The target was the FAD assembly factor SdhE from Acetobacteraceae.

Target sequence: MPPVTIPDEAPGDAETLPPRQRRMLFRALHRGTKECDLMLGGFVRRNIADFSGPELAELERILEMPDVDLTDWLSGRRPVPEEARGPLLDRIISAAGEPGSGMPDEIR

Starting antibody Fv, with heavy (H:) and light (L:) chains each numbered sequentially: VH: EVKLVESGGGLVQPGGSRKLSCAASGFKVYQHRMAWVRQAPGKGPEWVAFIRAESTETYYADTVTGRFTISRENAKNTLYLEMSSLRSEDTAMYYCARARGILGQGPYMSYWGQGTSVTVSS VL: DVVMTQTPLSLPVSLGDQASISCRSSQSPGDDESEPVLHWYLQKPGQSPKLLIYKVSNRFSGVPDRFSGSGSGTDFTLKISRVEAEDLGVYFCSQSLGYTTTFGGGTKLEIK

This is the structural model for those sequences.
Amino acid sequence: MPPVTIPDEAPGDAETLPPRQRRMLFRALHRGTKECDLMLGGFVRRNIADFSGPELAELERILEMPDVDLTDWLSGRRPVPEEARGPLLDRIISAAGEPGSGMPDEIR
Amino acid sequence: EVKLVESGGGLVQPGGSRKLSCAASGFKVYQHRMAWVRQAPGKGPEWVAFIRAESTETYYADTVTGRFTISRENAKNTLYLEMSSLRSEDTAMYYCARARGILGQGPYMSYWGQGTSVTVSS
Amino acid sequence: DVVMTQTPLSLPVSLGDQASISCRSSQSPGDDESEPVLHWYLQKPGQSPKLLIYKVSNRFSGVPDRFSGSGSGTDFTLKISRVEAEDLGVYFCSQSLGYTTTFGGGTKLEIK
Repeated sequence: MPPVTIPDEAPGDAETLPPRQRRMLFRALHRGTKECDLMLGGFVRRNIADFSGPELAELERILEMPDVDLTDWLSGRRPVPEEARGPLLDRIISAAGEPGSGMPDEIR
Repeated sequence: EVKLVESGGGLVQPGGSRKLSCAASGFKVYQHRMAWVRQAPGKGPEWVAFIRAESTETYYADTVTGRFTISRENAKNTLYLEMSSLRSEDTAMYYCARARGILGQGPYMSYWGQGTSVTVSS
Repeated sequence: DVVMTQTPLSLPVSLGDQASISCRSSQSPGDDESEPVLHWYLQKPGQSPKLLIYKVSNRFSGVPDRFSGSGSGTDFTLKISRVEAEDLGVYFCSQSLGYTTTFGGGTKLEIK
């Protein structure tokens, strides 16, 4: 498997992700809708090399959530229920609201 | 092209305050570690603060903790350093930088601005 | 705090010479699992520092291959195989383990 580089790293500075993180990144990038791939997948691609153990654990839970729920929460169409909230999901939602987050303006 | 332009320096009395700005272009400040580094005349650089990419988490050197605050304004693509309780030893050229680094690491600076000078003198 | 000690403080050279600059850290900037987080910068006269080498031996974008870094443990070296006029300035090493970054005091590369 070719090395997965995080954005802005020089080619010689790219971190080779461990197999677990590579699988998680693949799952985040391939949700099956453009909205979710861009919002969730983009965030994970940019940041997964910097995730702590608790953040990786929360990401595993996020990756098991339904695409419709994730898309609605990340786009702001529905509020996040308390039982789904967590520090990482909050970061992803905040990032999804920023210009240049990977989400095209026409989708928002 | 990555570009960083600092402003807001100048002469300040001891105990005073100053807010530095760093206007960035060619990239989105929010998506990167961003740092402030200072350099006193004739000395090596000293890292001051950094803010984690796509996060609100901030980190400070012991020499400035409690006195300085790093922040960013994403809509203006601008990084800030609010400095208070300034001392003569804070006199330096202050650089804004785009940084690299991952979990367990401090920043290393891949792109630097030209700097803005702060002089703390009575 | 990790103290970075550079030698020599000043290194006079002739153009075309090889130059070697040493950096010693008071604690190893690495762990068992990764390359040490030891970096090199060049500050040319009147300019801000610029990254040359990161994580011991990796050249940053646009840095010529006459620059090379090496070392392990607490001892690190930057070599310039054939010094050119554009290489003159002050070189700083730094380390970035543990959510902090510290720099050496610098080595001035200058013409004899």

Every structure and binding outcome here was computed, and none was measured in an assay.

## H:E54G, H:L103G and H:M109I

Let's begin with H:E54G, H:L103G and H:M109I, made together. In CDR-H2, H:E54 lay against the target's F43 (target residues carry no prefix), formed a salt bridge with R46, and hydrogen-bonded to N47 and, through its backbone, R91. In CDR-H3, H:L103 touched D50 and S52, with a backbone hydrogen bond to D50, while H:M109 had no steady contact.

Benchmarked against the starting design, our baseline, this variant ranked far lower for predicted binding and could not be placed reliably. The glycines probably removed useful contacts and loosened the loops, though no single substitution could be blamed.

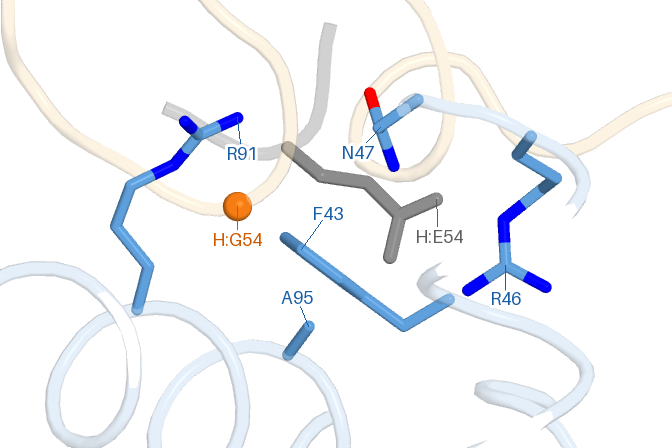
H:E54G near F43, R46, N47 and R91, with the old side chain gray, the new one orange and target residues blue, as in all close-ups. In every panel, a dashed line is a polar contact in that particular model; the discussion ignores those that don't recur across predictions.

## H:R52I

Next came H:R52I, in CDR-H2. The arginine formed salt bridges with D50 and E55 and hydrogen-bonded to the D50 backbone, though it sat near the like-charged R91.

Binding was modelled for H:R52I, which hurt it badly and left the pose uncertain. Losing the charge pairing presumably outweighed any relief from repulsion.

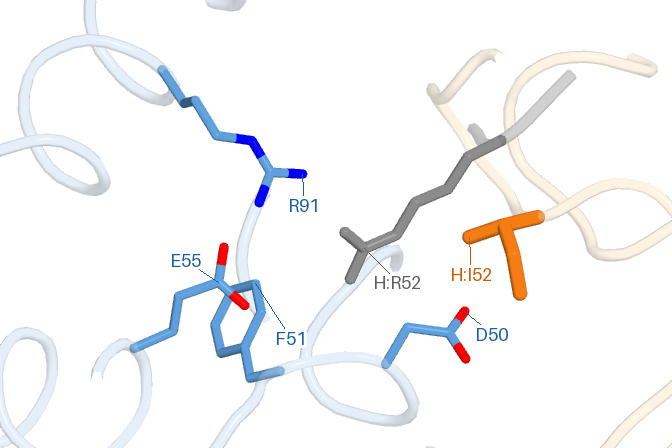
H:R52I with D50, F51, E55 and R91.

## H:Y30M

In CDR-H1, H:Y30M replaced a tyrosine that rested on the helical A95 and the loop residue E98.

Under H:Y30M, predicted binding was about the same, so the baseline stood. Methionine touched E98 and S101, while H:S55 gained contact with R91 and H:L103 with F51. The aromatic ring seemed dispensable.

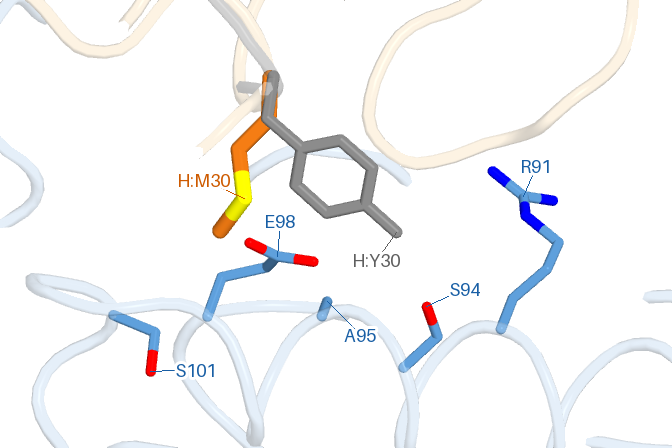
H:Y30M with R91, A95, E98 and S101.

## H:R52W

H:R52W put tryptophan in place of the arginine that bridged D50 and E55.

Against the baseline, the variant ranked far lower for predicted binding, with no dependable pose. A large neutral ring apparently could not stand in for a positive charge between acids.

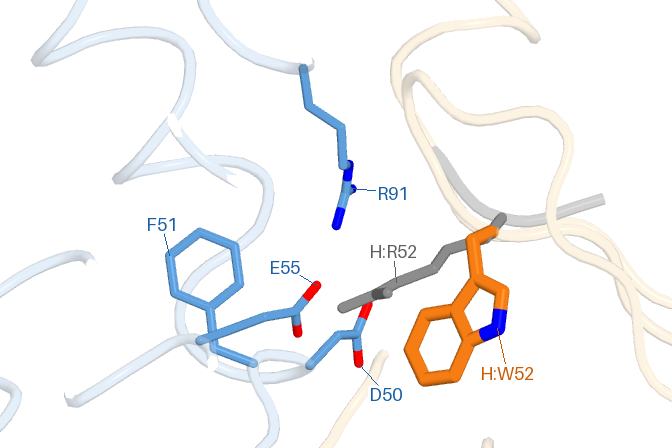
H:R52W with D50, F51, E55 and R91.

## H:E54V, H:Y108R and L:Y54R

This variant combined H:E54V, H:Y108R and L:Y54R. H:E54 engaged F43, R46, N47 and R91; H:Y108, in CDR-H3, grazed E9 and D13; and the framework residue L:Y54 rested on A10.

Binding was computed for the trio, which hurt it, and the baseline stayed. In a shifted pose, H:V54 touched N47 and F51, H:R108 formed salt bridges with E9 and E15, and L:R54 formed one with D13. These new pairings may not have repaid the loss of the R46 bridge and of H:N74's hydrogen bond to E98.

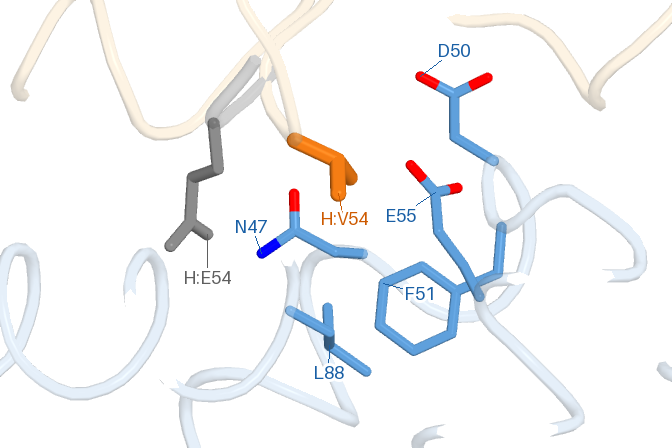
H:E54V with N47, D50, F51, E55 and L88, the old binder laid onto the new pose.

## H:R52D, H:R100Y and L:Y54N

Then came H:R52D, H:R100Y and L:Y54N. H:R52 paired with D50 and E55, H:R100 in CDR-H3 hydrogen-bonded to the D8 backbone, and L:Y54 touched A10.

Under these substitutions, predicted binding was far worse, and no trustworthy pose emerged. An aspartate facing acids was a plausible cause, although the other changes could have contributed.

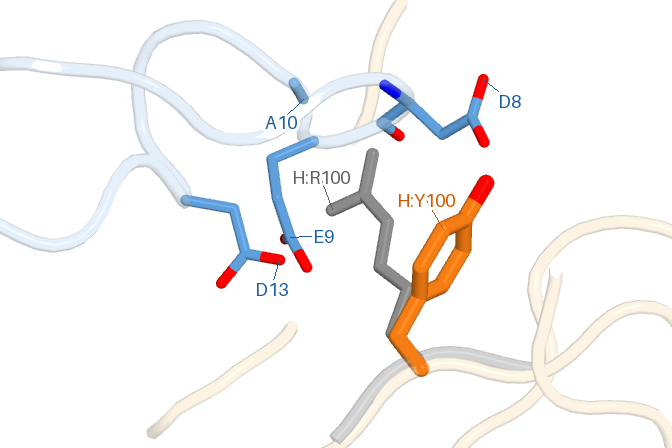
H:R100Y with D8, E9, A10 and D13, the variant laid onto the earlier pose.

## H:R52L

H:R52L exchanged the same arginine, the partner of D50 and E55, for leucine.

Compared with the baseline, it ranked far lower for predicted binding, and its placement was unresolved. Like isoleucine, leucine offered neither charge nor side-chain hydrogen bonds, which probably left those acids unsatisfied.

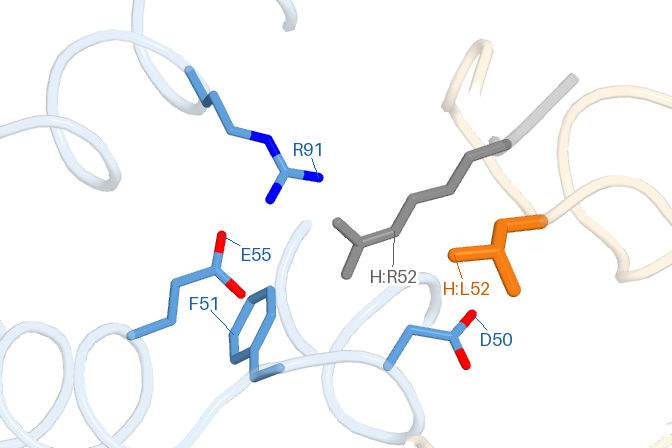
H:R52L with D50, F51, E55 and R91.

## H:R52K, H:A53L and H:Y108F

Now consider H:R52K with H:A53L and H:Y108F. Beside the arginine's bridges to D50 and E55, the backbone of H:A53 hydrogen-bonded to R91, while H:Y108 only brushed E9 and D13.

Binding was modelled for the combination, which hurt it severely and gave no reliable pose. Lysine kept the charge but lacked arginine's reach and broad hydrogen-bonding head. Leucine might equally have crowded R91, so lysine itself was not cleanly tested.

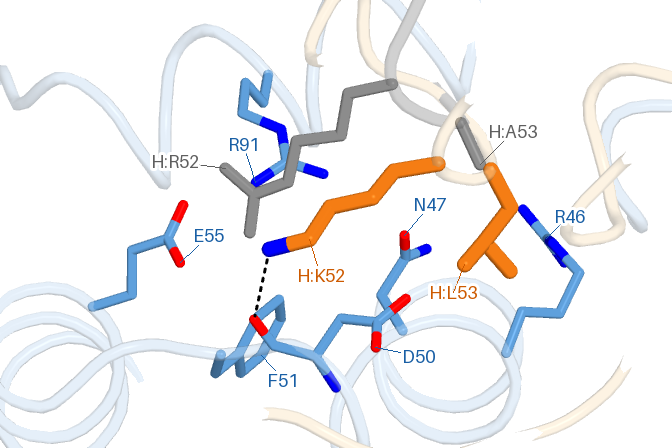
H:R52K and H:A53L with R46, N47, D50, F51, E55 and R91.

## H:E54K

H:E54K reversed the charge of the glutamate that paired with R46 and also engaged F43, N47 and R91.

Under H:E54K, predicted binding was far worse, with the pose left in doubt. A positive side chain would likely be repelled by R46 and R91. Notice the contrast: position 52 faced mainly acids, while position 54 faced bases.

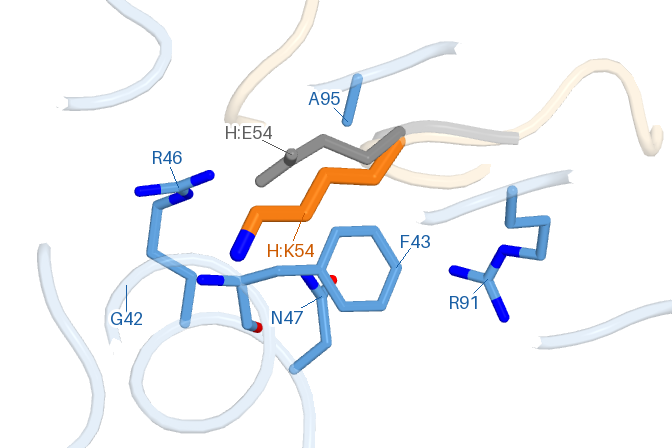
H:E54K with F43, R46, N47 and R91, the variant laid onto the earlier pose.

## H:E54L, H:I102W and H:L103R

Here H:E54L joined H:I102W and H:L103R. The glutamate bridged to R46, while in CDR-H3, H:I102 leaned on A49 and H:L103 on D50 and S52.

Benchmarked against the baseline, the variant ranked far lower for predicted binding and yielded no credible pose. Removing the acid probably cost something, and the larger CDR-H3 residues may have fitted poorly, but these effects could not be separated.

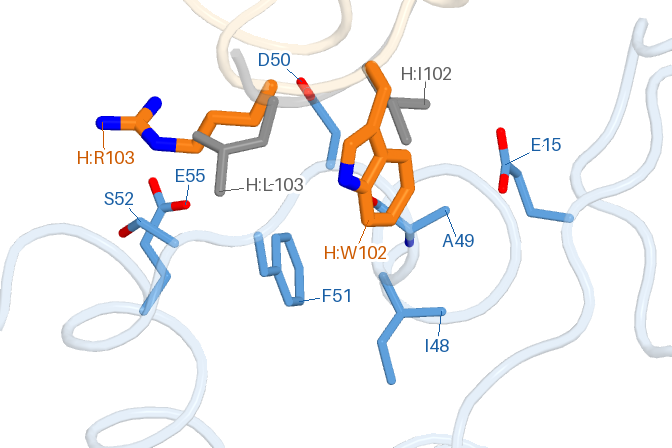
H:I102W and H:L103R with A49, D50, F51 and S52, the variant laid onto the earlier pose.

## H:K28I

Back in CDR-H1, H:K28I replaced a lysine that only skimmed P99.

Binding was computed for H:K28I, which helped it, and this became the baseline. Isoleucine settled against G100, H:L103 gained contact with F51, and H:H32 moved its packing from D8 to E9. A compact nonpolar side chain plausibly suited this proline and glycine stretch better than a flexible, charged one.

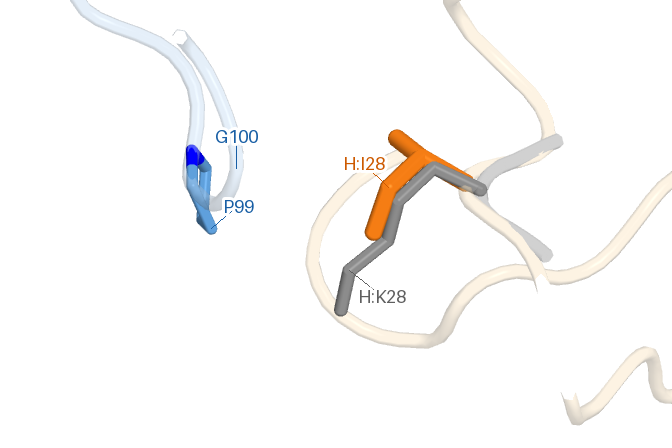
H:K28I with P99 and G100.

## H:S55L

H:S55L enlarged a CDR-H2 serine that made only glancing contact with R91.

Under H:S55L, predicted binding was far worse, and the antibody could not be positioned reliably. So faint a contact hardly explained this. Perhaps leucine crowded R91 or distorted the loop carrying H:R52 and H:E54.

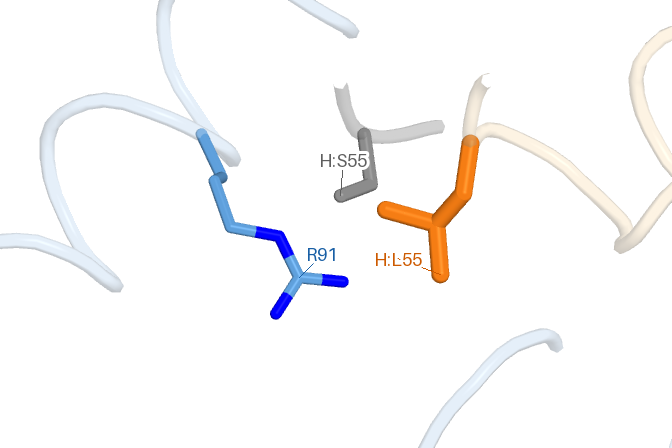
H:S55L with R91.

## H:I102V

H:I102V trimmed a carbon from the isoleucine that rested on A49.

Against the baseline, the variant ranked about equally for predicted binding and was not kept. Valine still reached A49, although H:H32 lost contact with E9. The extra carbon apparently contributed little.

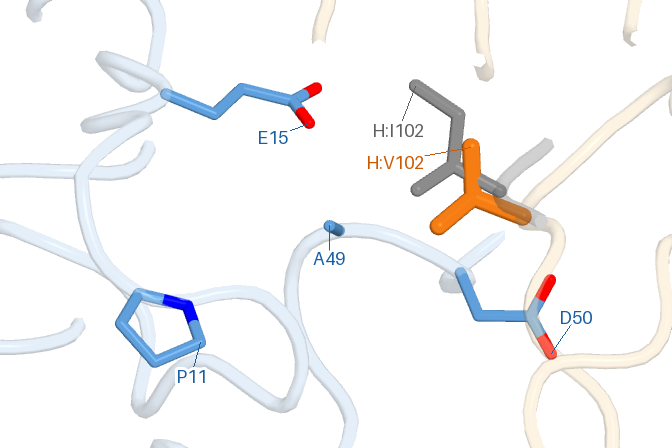
H:I102V with P11, E15, A49 and D50.

## H:L103H

Next door, H:L103H replaced the leucine lying across D50, F51 and S52, whose backbone hydrogen-bonded to D50.

Binding was modelled for H:L103H, which helped it, so the substitution joined H:K28I in the baseline. Histidine kept the same contacts. Elsewhere, H:S55 settled against R91 and H:R100 formed a salt bridge with E9, while H:H32 lost contact with E9. A flat, polar ring may have suited this partly polar surface, though the local contacts did not explain the gain.

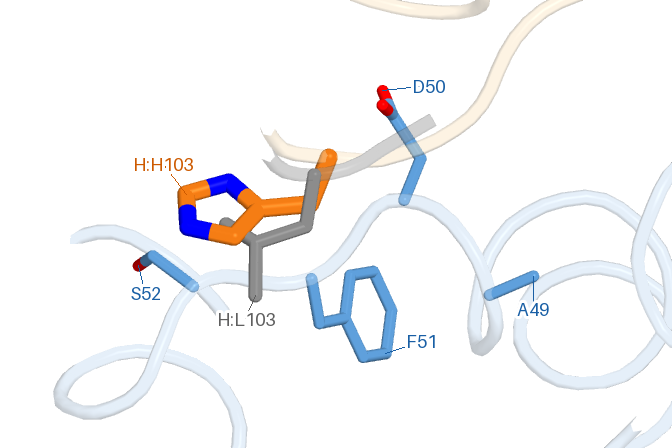
H:L103H with A49, D50, F51 and S52.

## H:Y30M, H:R33K and H:I102S

H:Y30M returned, now with H:R33K and H:I102S. The tyrosine touched A95 and E98, H:R33 in CDR-H1 formed a salt bridge with D50, and the isoleucine rested on A49.

Under these substitutions, predicted binding was better, and all three entered the baseline. The pose shifted. H:M30 spread across A95, E98, G100 and S101, H:K33 kept the D50 bridge, and H:S102 hydrogen-bonded to D13 through both side chain and backbone. L:K55 gained a salt bridge with D13, while H:R98 and H:R100 lost theirs with E9.

Polar contacts around D13 and a flexible methionine along the loop may have helped. But H:Y30M alone had made little difference earlier, and the other two were never isolated, so the credit belonged to the set.

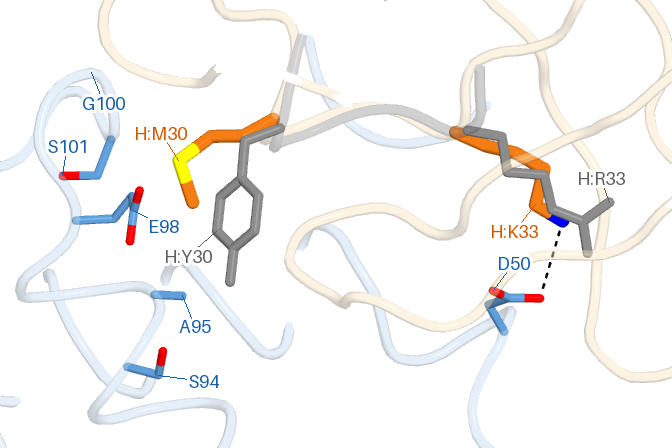
H:Y30M and H:R33K with D50, A95, E98, G100 and S101.

## H:R52N, H:E54F and L:Y54S

This variant carried H:R52N, H:E54F and L:Y54S. H:R52 still bridged D50 and E55, H:E54 held R46 and N47 while touching F43 and A95, and L:Y54 now just grazed E15.

Benchmarked against the baseline, it ranked far lower for predicted binding, without a convincing pose. Removing both CDR-H2 charges was the likeliest reason, given the earlier single substitutions there.

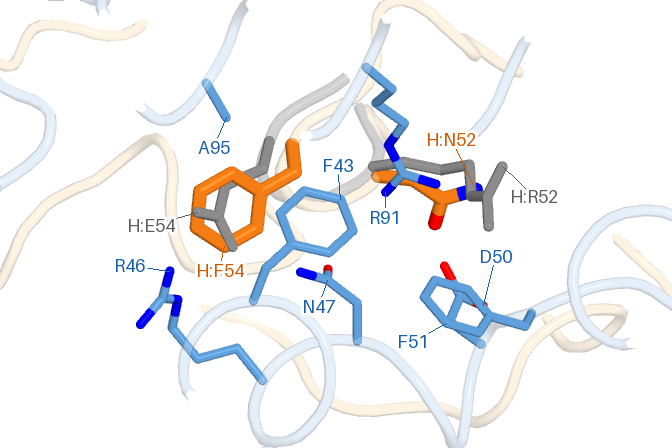
H:E54F and H:R52N with F43, R46, N47, D50 and R91, the variant laid onto the earlier pose.

## H:G101N

H:G101N added a side chain to a CDR-H3 glycine that lightly touched D13 and D50.

Binding was computed for H:G101N, which neither clearly helped nor hurt, and the baseline stayed. Asparagine only brushed D13, A49 and D50. H:K33 gained packing against D50, but H:S102 lost a hydrogen bond to D13, H:H103 lost one to D50, and H:N74 lost its packing against E98. The position seemed to tolerate asparagine without benefiting.

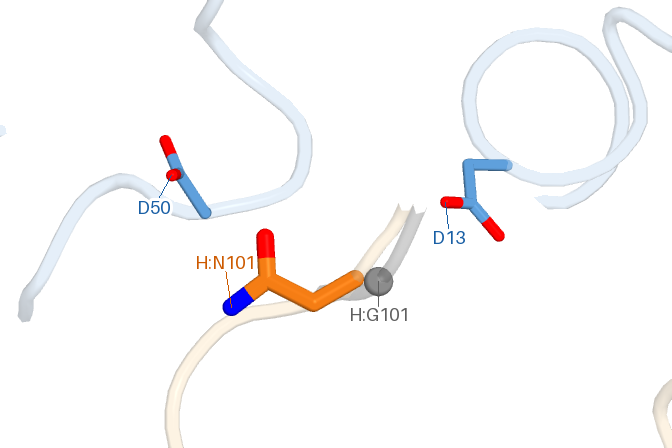
H:G101N with D13 and D50.

## What the predictions favored

The best design carried H:K28I, H:Y30M, H:R33K, H:I102S and H:L103H. It ranked far above the start for predicted binding, and its interface was modelled with confidence.

Final sequence: VH: EVKLVESGGGLVQPGGSRKLSCAASGFIVMQHKMAWVRQAPGKGPEWVAFIRAESTETYYADTVTGRFTISRENAKNTLYLEMSSLRSEDTAMYYCARARGSHGQGPYMSYWGQGTSVTVSS VL: DVVMTQTPLSLPVSLGDQASISCRSSQSPGDDESEPVLHWYLQKPGQSPKLLIYKVSNRFSGVPDRFSGSGSGTDFTLKISRVEAEDLGVYFCSQSLGYTTTFGGGTKLEIK

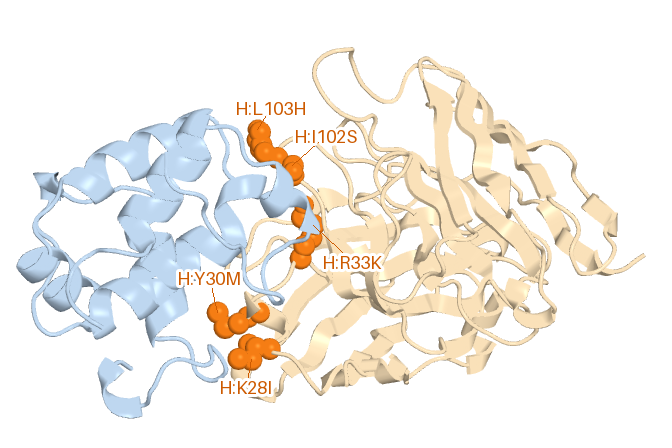
The final complex, with the target pale blue, the binder pale orange and side chains differing from the start as orange spheres.

So what did this target want? Above all, the predictions favored matched charges on its helices: arginine at H:52 for D50 and E55, glutamate at H:54 for R46 and N47, and a positive residue at H:33, also for D50.

Around that core, they favored nonpolar side chains at H:28 and H:30 along the E98 to S101 loop, and histidine at H:103 over D50, F51 and S52. Serine at H:102, as part of a combination, joined H:Y108 and L:K55 in offering D13 polar partners.

They argued against replacing H:R52 or H:E54, since every variant that did so fared worse, even with new salt bridges elsewhere. They also argued against bulk at H:55, where a small serine sat beside R91.